The target is a PhzF family phenazine biosynthesis protein from Bacillus wiedmannii.

Target sequence: MKYLVIAVNSLSALMSVKRDAQLLQELCENLGVREVQIFTFDTYGEDFDFYTRNLCPREGMEDPACGMGNAAVGAYLAKNYYSKQKCIHLLAEQGMIVKMPCLIELFISKKEKDIELYIGGTGKKVVEGKFFI

Starting antibody Fv, with heavy (HC) and light (LC) chains each numbered sequentially: VH: DVQLQESGPSLVKPSQTLSLTCSVTGDSDTDDFWSWIRKFPGNRLEYMGYVDYDGDTEYNPSLKSRISITRDTSKNQYYLDLNSVTTEDTATYYCANEEFEYWGQGTLVTVSA VL: DIVLTQSPATLSVTPGNSVSLSCRASQSVEMALHWYQQKSHESPRLLIKYASRLESGIPSRFSGSGSGTDFTLSINSVETEDFGMYFCQQDYNDDDTFGGGTKLEIK

The two are predicted to dock like this:
């Protein structure tokens, strides 16, 4: 299962991205990915590390809290932005565009070639897995 | 709130080892690693490397054969050793926390015969 | 190694005017570009993380923009305390480098 992770430089840019299911499906098929997750370090809340949106090409409505999309962003961040840290704790925002705001907690542990991720929201674990980098 | 202070000799002779200490005070229990950076005459900055809470290190490849960064957790101190120095190692040396939010005041080390 | 090229090397400005400082990366660093101010005889001070995120306690007249290879630090209505050196730094994908700096001086 492959996700395309895209960094965007502001909340305004991220929120202006239009979700067109047909164009997203064509993009995902052309790139060989299942879904697109976009993120920015510009957040609504001061205590959050990033804001994210899942742009699933097959859903009629945008997913307000995508566990696998957040796991993909977490793995991407651990590799490219937090490369020196062995243990990472991040707080993500999602869901404002569909008026269902969510807090998502990420706990990331790096081991040699593996990344272990634990994703939870509102105090519940929703995703647990390993990512290879 | 973390405060860092570099200390060590201000003059080192060529071929000797430059040894510096970074002393950390304040709330340091949340920081995972500590870095050394130097500023040459002419304002060029160079990242040197870091040591993490486990004692693991990574170094700038250009320095890898000469550098050692270590720690003493009981003293909350971090050490830089740079072997076989030349006059080109003359610089102001800084220690910093992860993400370079807090820097020491810097210490000028001159390498001269 | 990713080379960061800052321009201009020196920028003279009258207080009250606005300026923009450029940092160009030799290859994409995405958003992993950070800005520092260093005044004479002081340590570097973090201004902006991730191209555009203003650090706590930094005046709002500072702003950052850009992504990939082209980045800009903007200072609206420069004040006398703003004169000094400005450095960009990147740490994308476990590679740490600094730009050569821009000196902001009074005209």

All structures and binding effects here are computed, not measured, and would need confirming by experiment.

## Step 1: LC Ser52Val and Arg53His

LC Ser52 grazes target Asn9, and LC Arg53 grazes target Phe41 and Asp49. Do Ser52Val and Arg53His together hurt or help binding?

Result: They hurt predicted binding badly and are dropped. The variant cannot be placed reliably on the target, and the faint original contacts do not explain the loss.

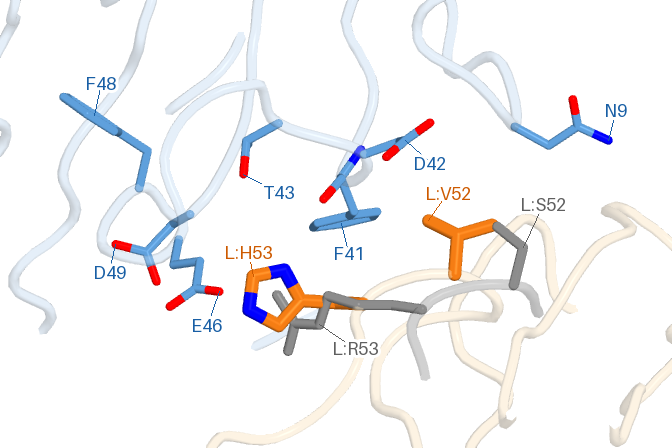
LC Ser52Val and Arg53His (old side chains gray, new orange) with target residues in blue, including Asn9, Phe41 and Asp49. Here and below, any dashes link polar atoms that lie close in one sampled model; the discussion ignores those that don't recur across predictions.

## Step 2: LC Tyr50Gly

LC Tyr50 rests against target Phe41 and Tyr81. Would you expect Tyr50Gly to help the antibody engage?

Result: No, it is predicted to hinder engagement greatly, so tyrosine stays. No dependable binding pose emerges. Glycine has no side chain and probably leaves a gap beside the two target rings.

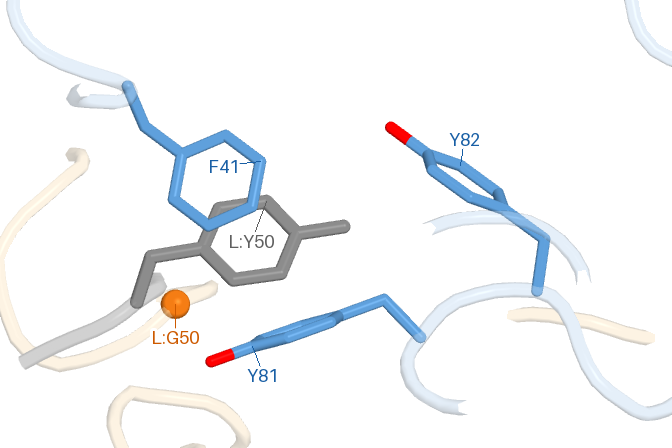
LC Tyr50Gly with target Phe41, Tyr81 and Tyr82.

## Step 3: HC Tyr53Arg and LC Asp91Glu

HC Tyr53 brushes target Lys86 and Cys87, while LC Asp91 just reaches target Asn80. Would you expect Tyr53Arg with Asp91Glu to loosen the antibody's hold?

Result: Yes, the modelled hold loosens sharply, the pose becomes uncertain, and neither is kept. Arginine may repel target Lys86, or the longer glutamate may fit poorly, but their effects cannot be separated.

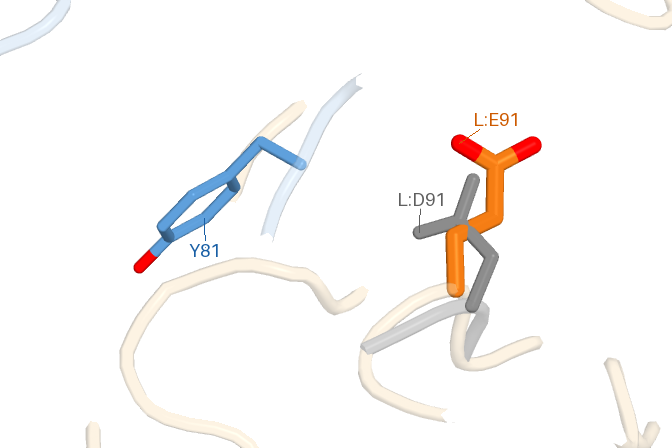
LC Asp91Glu, laid onto the earlier design's pose, with target Tyr81.

## Step 4: LC Met31Ala and Arg53Phe

LC Met31 lies against target Asn9 and Phe41, and its backbone hydrogen-bonds to target Tyr81. LC Arg53 skims target Phe41 and Asp49. Do Met31Ala and Arg53Phe hurt or help?

Result: They hurt predicted binding severely and are discarded. With no trustworthy pose, the cause is open: alanine removes nonpolar bulk, while phenylalanine removes a charge and hydrogen-bond donors.

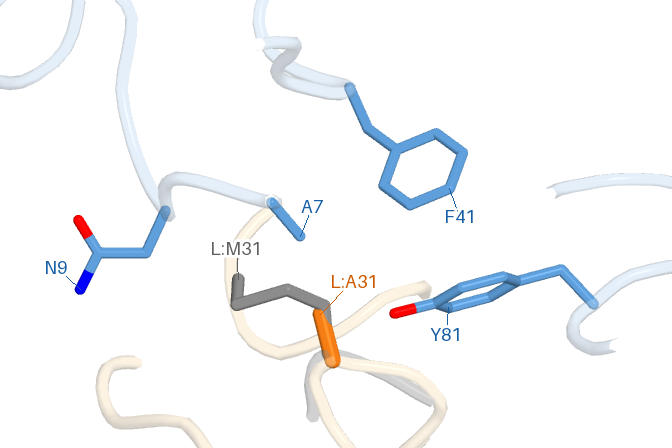
LC Met31Ala, laid onto the earlier design's pose, with target Ala7, Asn9, Phe41 and Tyr81.

## Step 5: HC Tyr53Met and Glu99Lys

HC Tyr53 lightly contacts target Lys86 and Cys87, and HC Glu99 grazes target Tyr82 and Gln85. Would you expect Tyr53Met with Glu99Lys to help engagement?

Result: No, predicted engagement is far poorer, with no settled pose, and both are dropped. Lysine may be unwelcome near target Lys84 and Lys86, though losing the tyrosine ring could also matter.

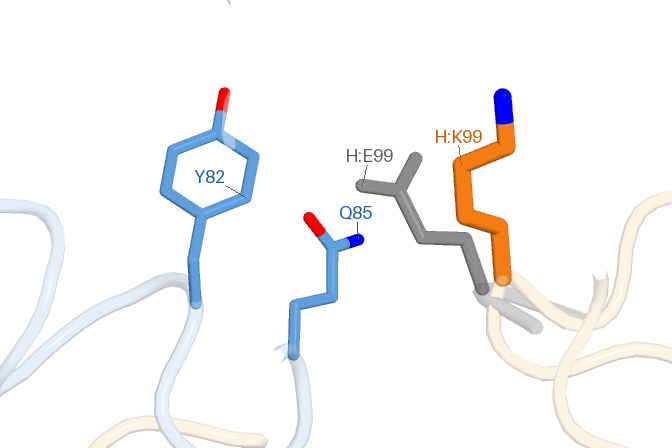
HC Glu99Lys, laid onto the earlier design's pose, with target Tyr82 and Gln85.

## Step 6: LC Ser52Gly and Asn93Thr

LC Ser52 just reaches target Asn9, and LC Asn93 shares a backbone-to-backbone hydrogen bond with target Asn80. Would you expect Ser52Gly with Asn93Thr to loosen the hold?

Result: Yes, the computed hold loosens, so neither is kept. The new contacts are uncertain. Either flexible glycine or beta-branched threonine might disturb the shape of its loop.

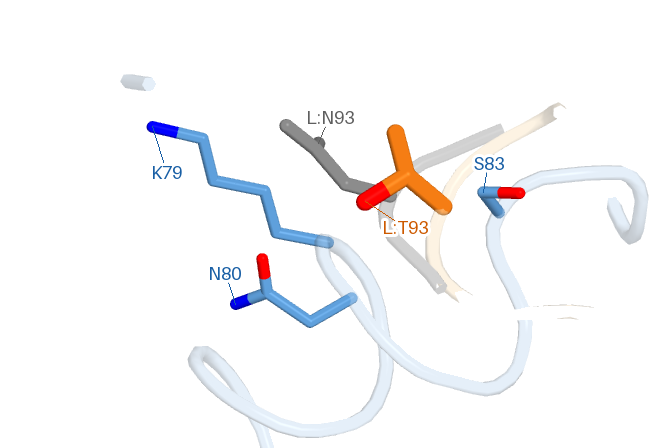
LC Asn93Thr with target Lys79, Asn80 and Ser83.

## Step 7: LC Ala32Leu

LC Ala32 sits against target Tyr81. Does Ala32Leu hurt or help binding?

Result: It hurts predicted binding greatly, and the starting design remains the best design so far. No reliable pose is found. The space beside target Tyr81 is probably too tight for leucine.

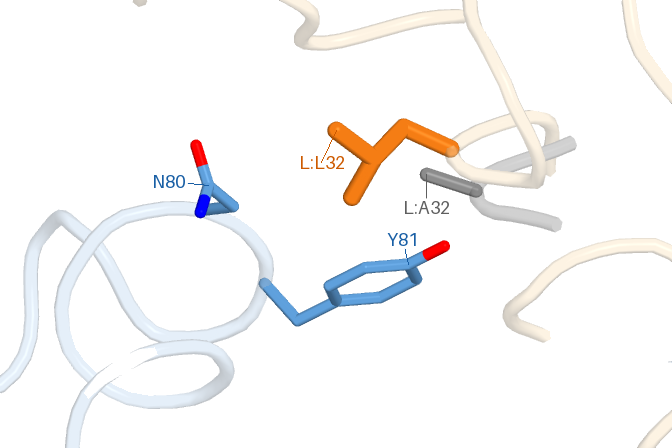
LC Ala32Leu with target Asn80 and Tyr81.

## Step 8: HC Phe33Tyr

HC Phe33 lies against target Lys84 and Gln85. Would you expect Phe33Tyr to help engagement?

Result: Yes, it is predicted to help and is carried forward. Tyrosine keeps both contacts. HC Asp32 now meets target Gln85 and LC Ser67 meets target Asn9, while LC Asp94 loses its packing and backbone hydrogen bond with target Ser83. The hydroxyl may suit these polar surroundings, though it forms no evident bond to the target.

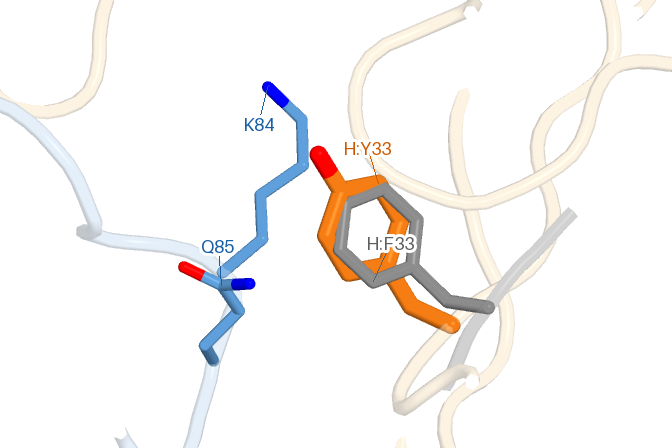
HC Phe33Tyr with target Lys84 and Gln85.

## Step 9: HC Tyr33Ser and Asp56Tyr

HC Tyr33 leans on target Lys84 and Gln85, and HC Asp56 forms a salt bridge with target Lys86. Would you expect Tyr33Ser with Asp56Tyr to loosen the hold?

Result: Yes, the predicted hold is far looser, without a credible pose, and both are rejected. The pair removes a packing ring from one site and a complementary charge from another, and either loss could be responsible.

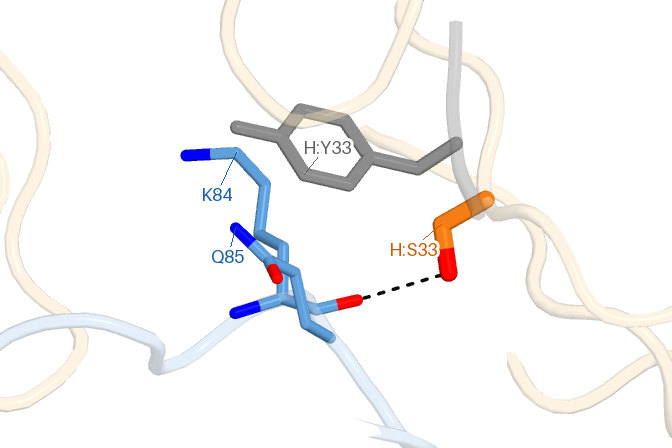
HC Tyr33Ser with target Lys84 and Gln85.

## Step 10: HC Asp32Thr and LC Asp94Asn

HC Asp32 contacts target Gln85 and hydrogen-bonds to the backbone of target Cys87. LC Asp94 only brushes target Ser83. Do Asp32Thr and Asp94Asn hurt or help?

Result: They help predicted binding, and both join the best design so far. HC Thr32 merely grazes target Gln85, but LC Asn94 settles against target Ser83, hydrogen-bonding through both backbone and side chain. That closer fit may explain the gain, as may shedding two negative charges. Neither substitution can be credited alone.

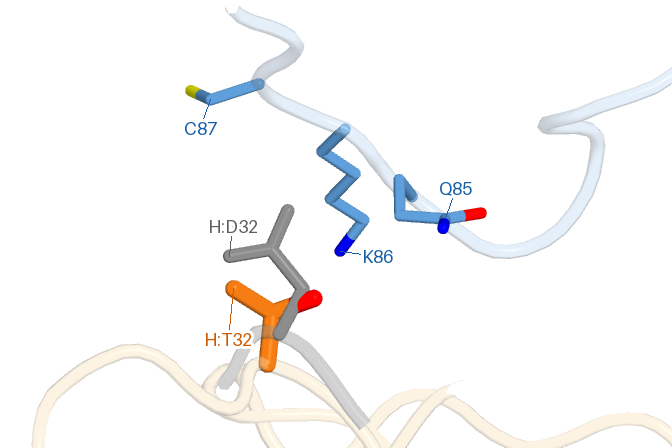
HC Asp32Thr with target Gln85, Lys86 and Cys87.

## Step 11: LC Arg53Lys

LC Arg53 now hydrogen-bonds to the target backbone at Phe41, Phe48 and Asp49. Would you expect Arg53Lys to help engagement?

Result: No, modelled engagement seems unaffected, and arginine stays. Lysine keeps the bonds to target Phe41 and Phe48 but not Asp49, and LC Tyr50 gains contact with target Tyr82. Either long, positive side chain seems able to serve these backbone carbonyls.

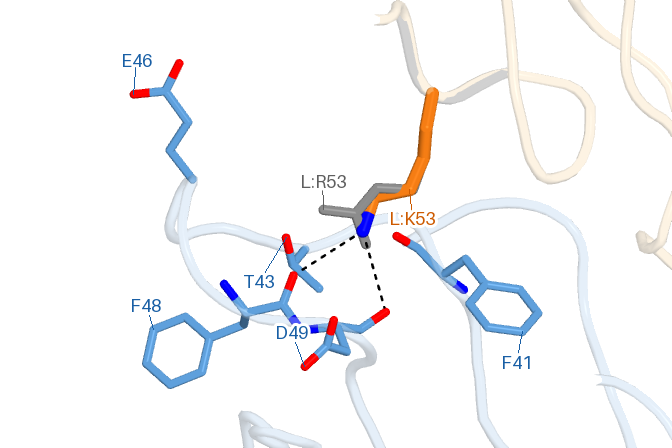
LC Arg53Lys with target residues including Phe41, Phe48 and Asp49.

## Step 12: LC Tyr92Leu

LC Tyr92 hydrogen-bonds to target Tyr76 and rests on target Asn80 and Tyr81. Would you expect Tyr92Leu to loosen the hold?

Result: No, the predicted hold is about the same, and tyrosine is retained. Leucine keeps the packing without the hydrogen bond, while LC Asn94 trades a hydrogen bond to target Ser83 for bonding and packing with target Lys84. Packing may matter more here than the hydroxyl.

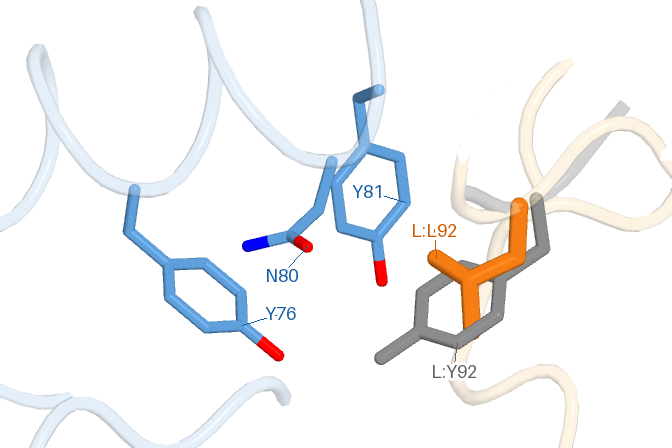
LC Tyr92Leu with target Tyr76, Asn80 and Tyr81.

## Step 13: LC Asn93Leu

The backbone of LC Asn93 hydrogen-bonds to that of target Asn80. Does Asn93Leu hurt or help?

Result: Neither, as predicted binding hardly moves, so asparagine stays. Leucine preserves the bond, which needs no side-chain atoms, and adds packing against target Asn80. LC Tyr92 loses its bond to target Tyr76, and LC Asn94 switches a bond from target Ser83 to Lys84. Gains and losses may cancel.

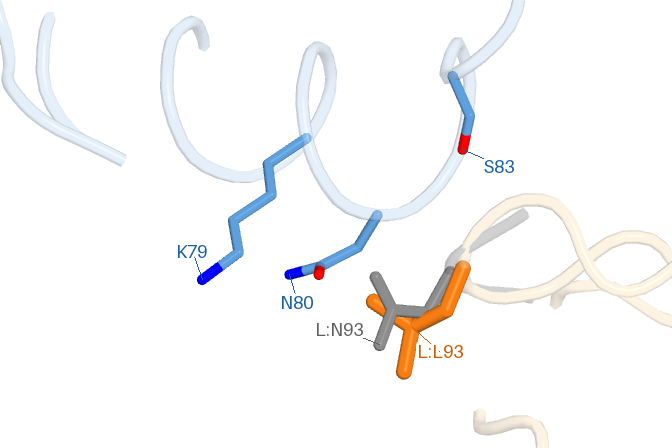
LC Asn93Leu with target Lys79, Asn80 and Ser83.

## Step 14: LC Met31Leu

LC Met31 now nestles among target Ala7, Val8, Asn9 and Phe41, with its backbone hydrogen-bonded to target Tyr81. Would you expect Met31Leu to help engagement?

Result: Yes, it is predicted to help and is adopted. Leucine keeps all these contacts and also presses against target Tyr81. Its branched, less flexible side chain probably fills this largely nonpolar patch more snugly.

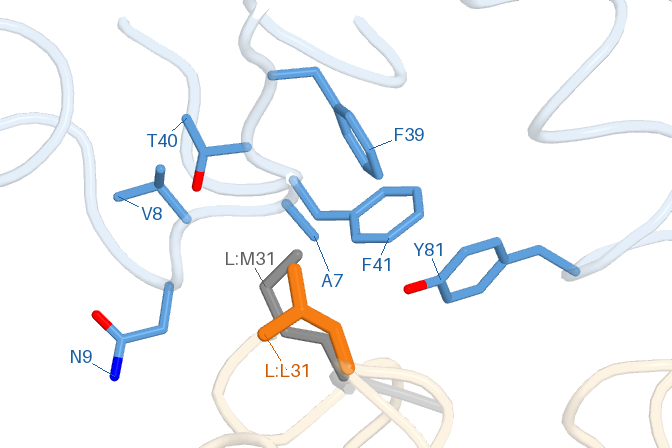
LC Met31Leu with target residues including Ala7, Val8, Asn9, Phe41 and Tyr81.

## Step 15: LC Asn94Gly

LC Asn94 lies against target Ser83 and hydrogen-bonds to it. Would you expect Asn94Gly to loosen the hold?

Result: No, the computed hold is essentially unchanged, and asparagine remains. Glycine loses those contacts but bonds to target Ser83 through its own backbone, suggesting that the asparagine side chain is dispensable.

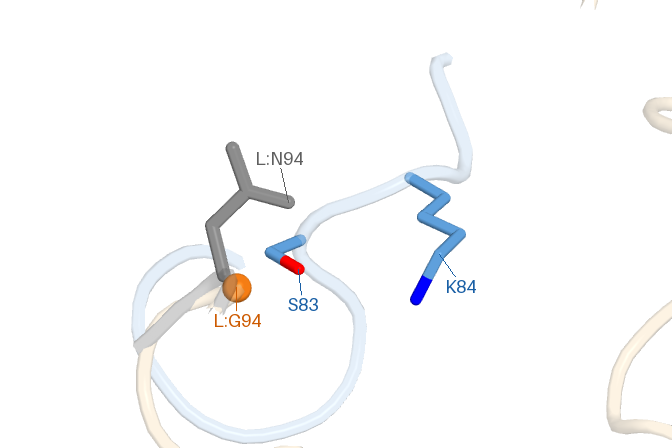
LC Asn94Gly with target Ser83 and Lys84.

## Step 16: HC Tyr50Glu

HC Tyr50 flanks target Lys84. Does Tyr50Glu hurt or help binding?

Result: It hurts predicted binding and is dropped. Glutamate keeps contact with target Lys84 and adds a salt bridge, and HC Tyr47 gains a hydrogen bond to the same lysine, so the contacts alone do not explain the loss. Burying a charge in place of a broad ring may cost more than the bridge repays.

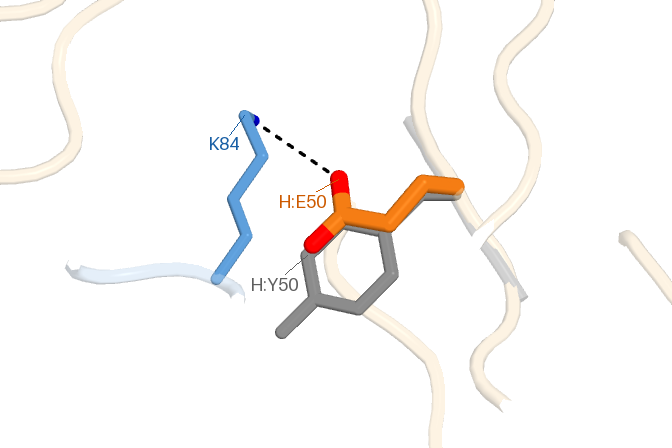
HC Tyr50Glu with target Lys84.

## Step 17: HC Glu99Thr

HC Glu99 now hydrogen-bonds to target Gln85. Would you expect Glu99Thr to help engagement?

Result: No, it is predicted to hinder engagement, and glutamate stays. Threonine makes no lasting target contact. It is probably too short, and it lacks a negative charge to complement the target's nearby lysines.

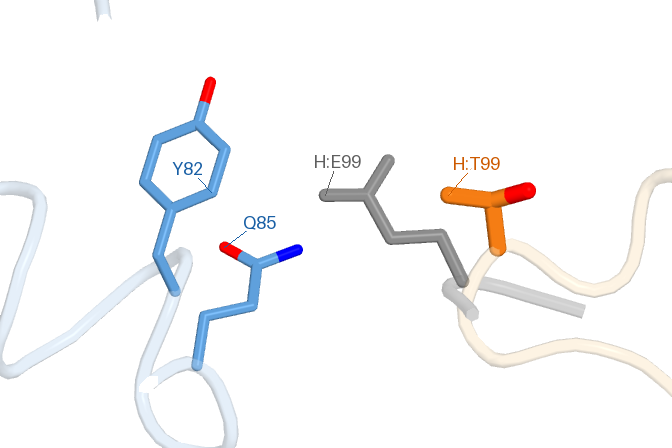
HC Glu99Thr with target Tyr82 and Gln85.

## What does this target want from a binder?

The best design overall carries HC Asp32Thr and Phe33Tyr with LC Met31Leu and Asp94Asn. It is predicted to bind far better than the start, with moderate confidence in the modelled interface.

Final sequence: VH: DVQLQESGPSLVKPSQTLSLTCSVTGDSDTDTYWSWIRKFPGNRLEYMGYVDYDGDTEYNPSLKSRISITRDTSKNQYYLDLNSVTTEDTATYYCANEEFEYWGQGTLVTVSA VL: DIVLTQSPATLSVTPGNSVSLSCRASQSVELALHWYQQKSHESPRLLIKYASRLESGIPSRFSGSGSGTDFTLSINSVETEDFGMYFCQQDYNNDDTFGGGTKLEIK

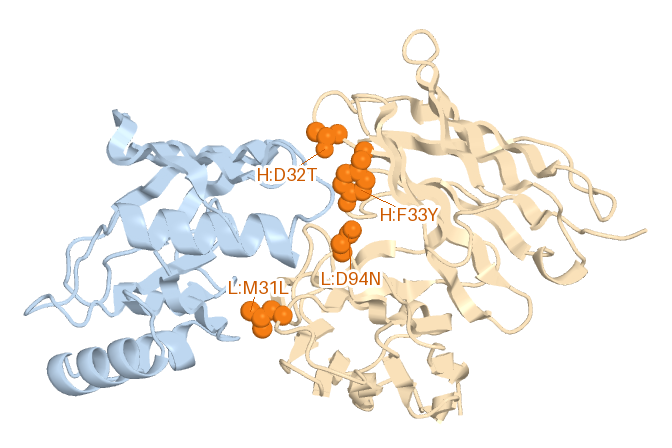
The final complex, with the target pale blue, the antibody pale orange and the side chains that differ from the start as orange spheres.

Around target Phe41 and Tyr81, the predictions favor well-sized nonpolar or aromatic side chains: leucine at LC 31, a small alanine at LC 32 and tyrosine at LC 50. Nearby, arginine or lysine at LC 53 bonds to the target backbone. LC 92 to 94, along target Asn80 to Ser83, are more forgiving, individually accepting leucine, leucine and glycine.

Along target Lys84 to Lys86, the predictions favor rings backed by acids. HC Tyr33 and Tyr50 lie against Lys84, and HC Glu99 bonds to Gln85. LC Asp96 pairs with Lys84, and HC Asp52, Asp54 and Asp56 with Lys86, although none of these salt bridges is tested alone.

The predictions argue against leucine's bulk at LC 32, stripping the ring from Tyr50 of either chain, and shortening HC Glu99 to threonine. They also caution that a new salt bridge need not make up for a lost aromatic ring.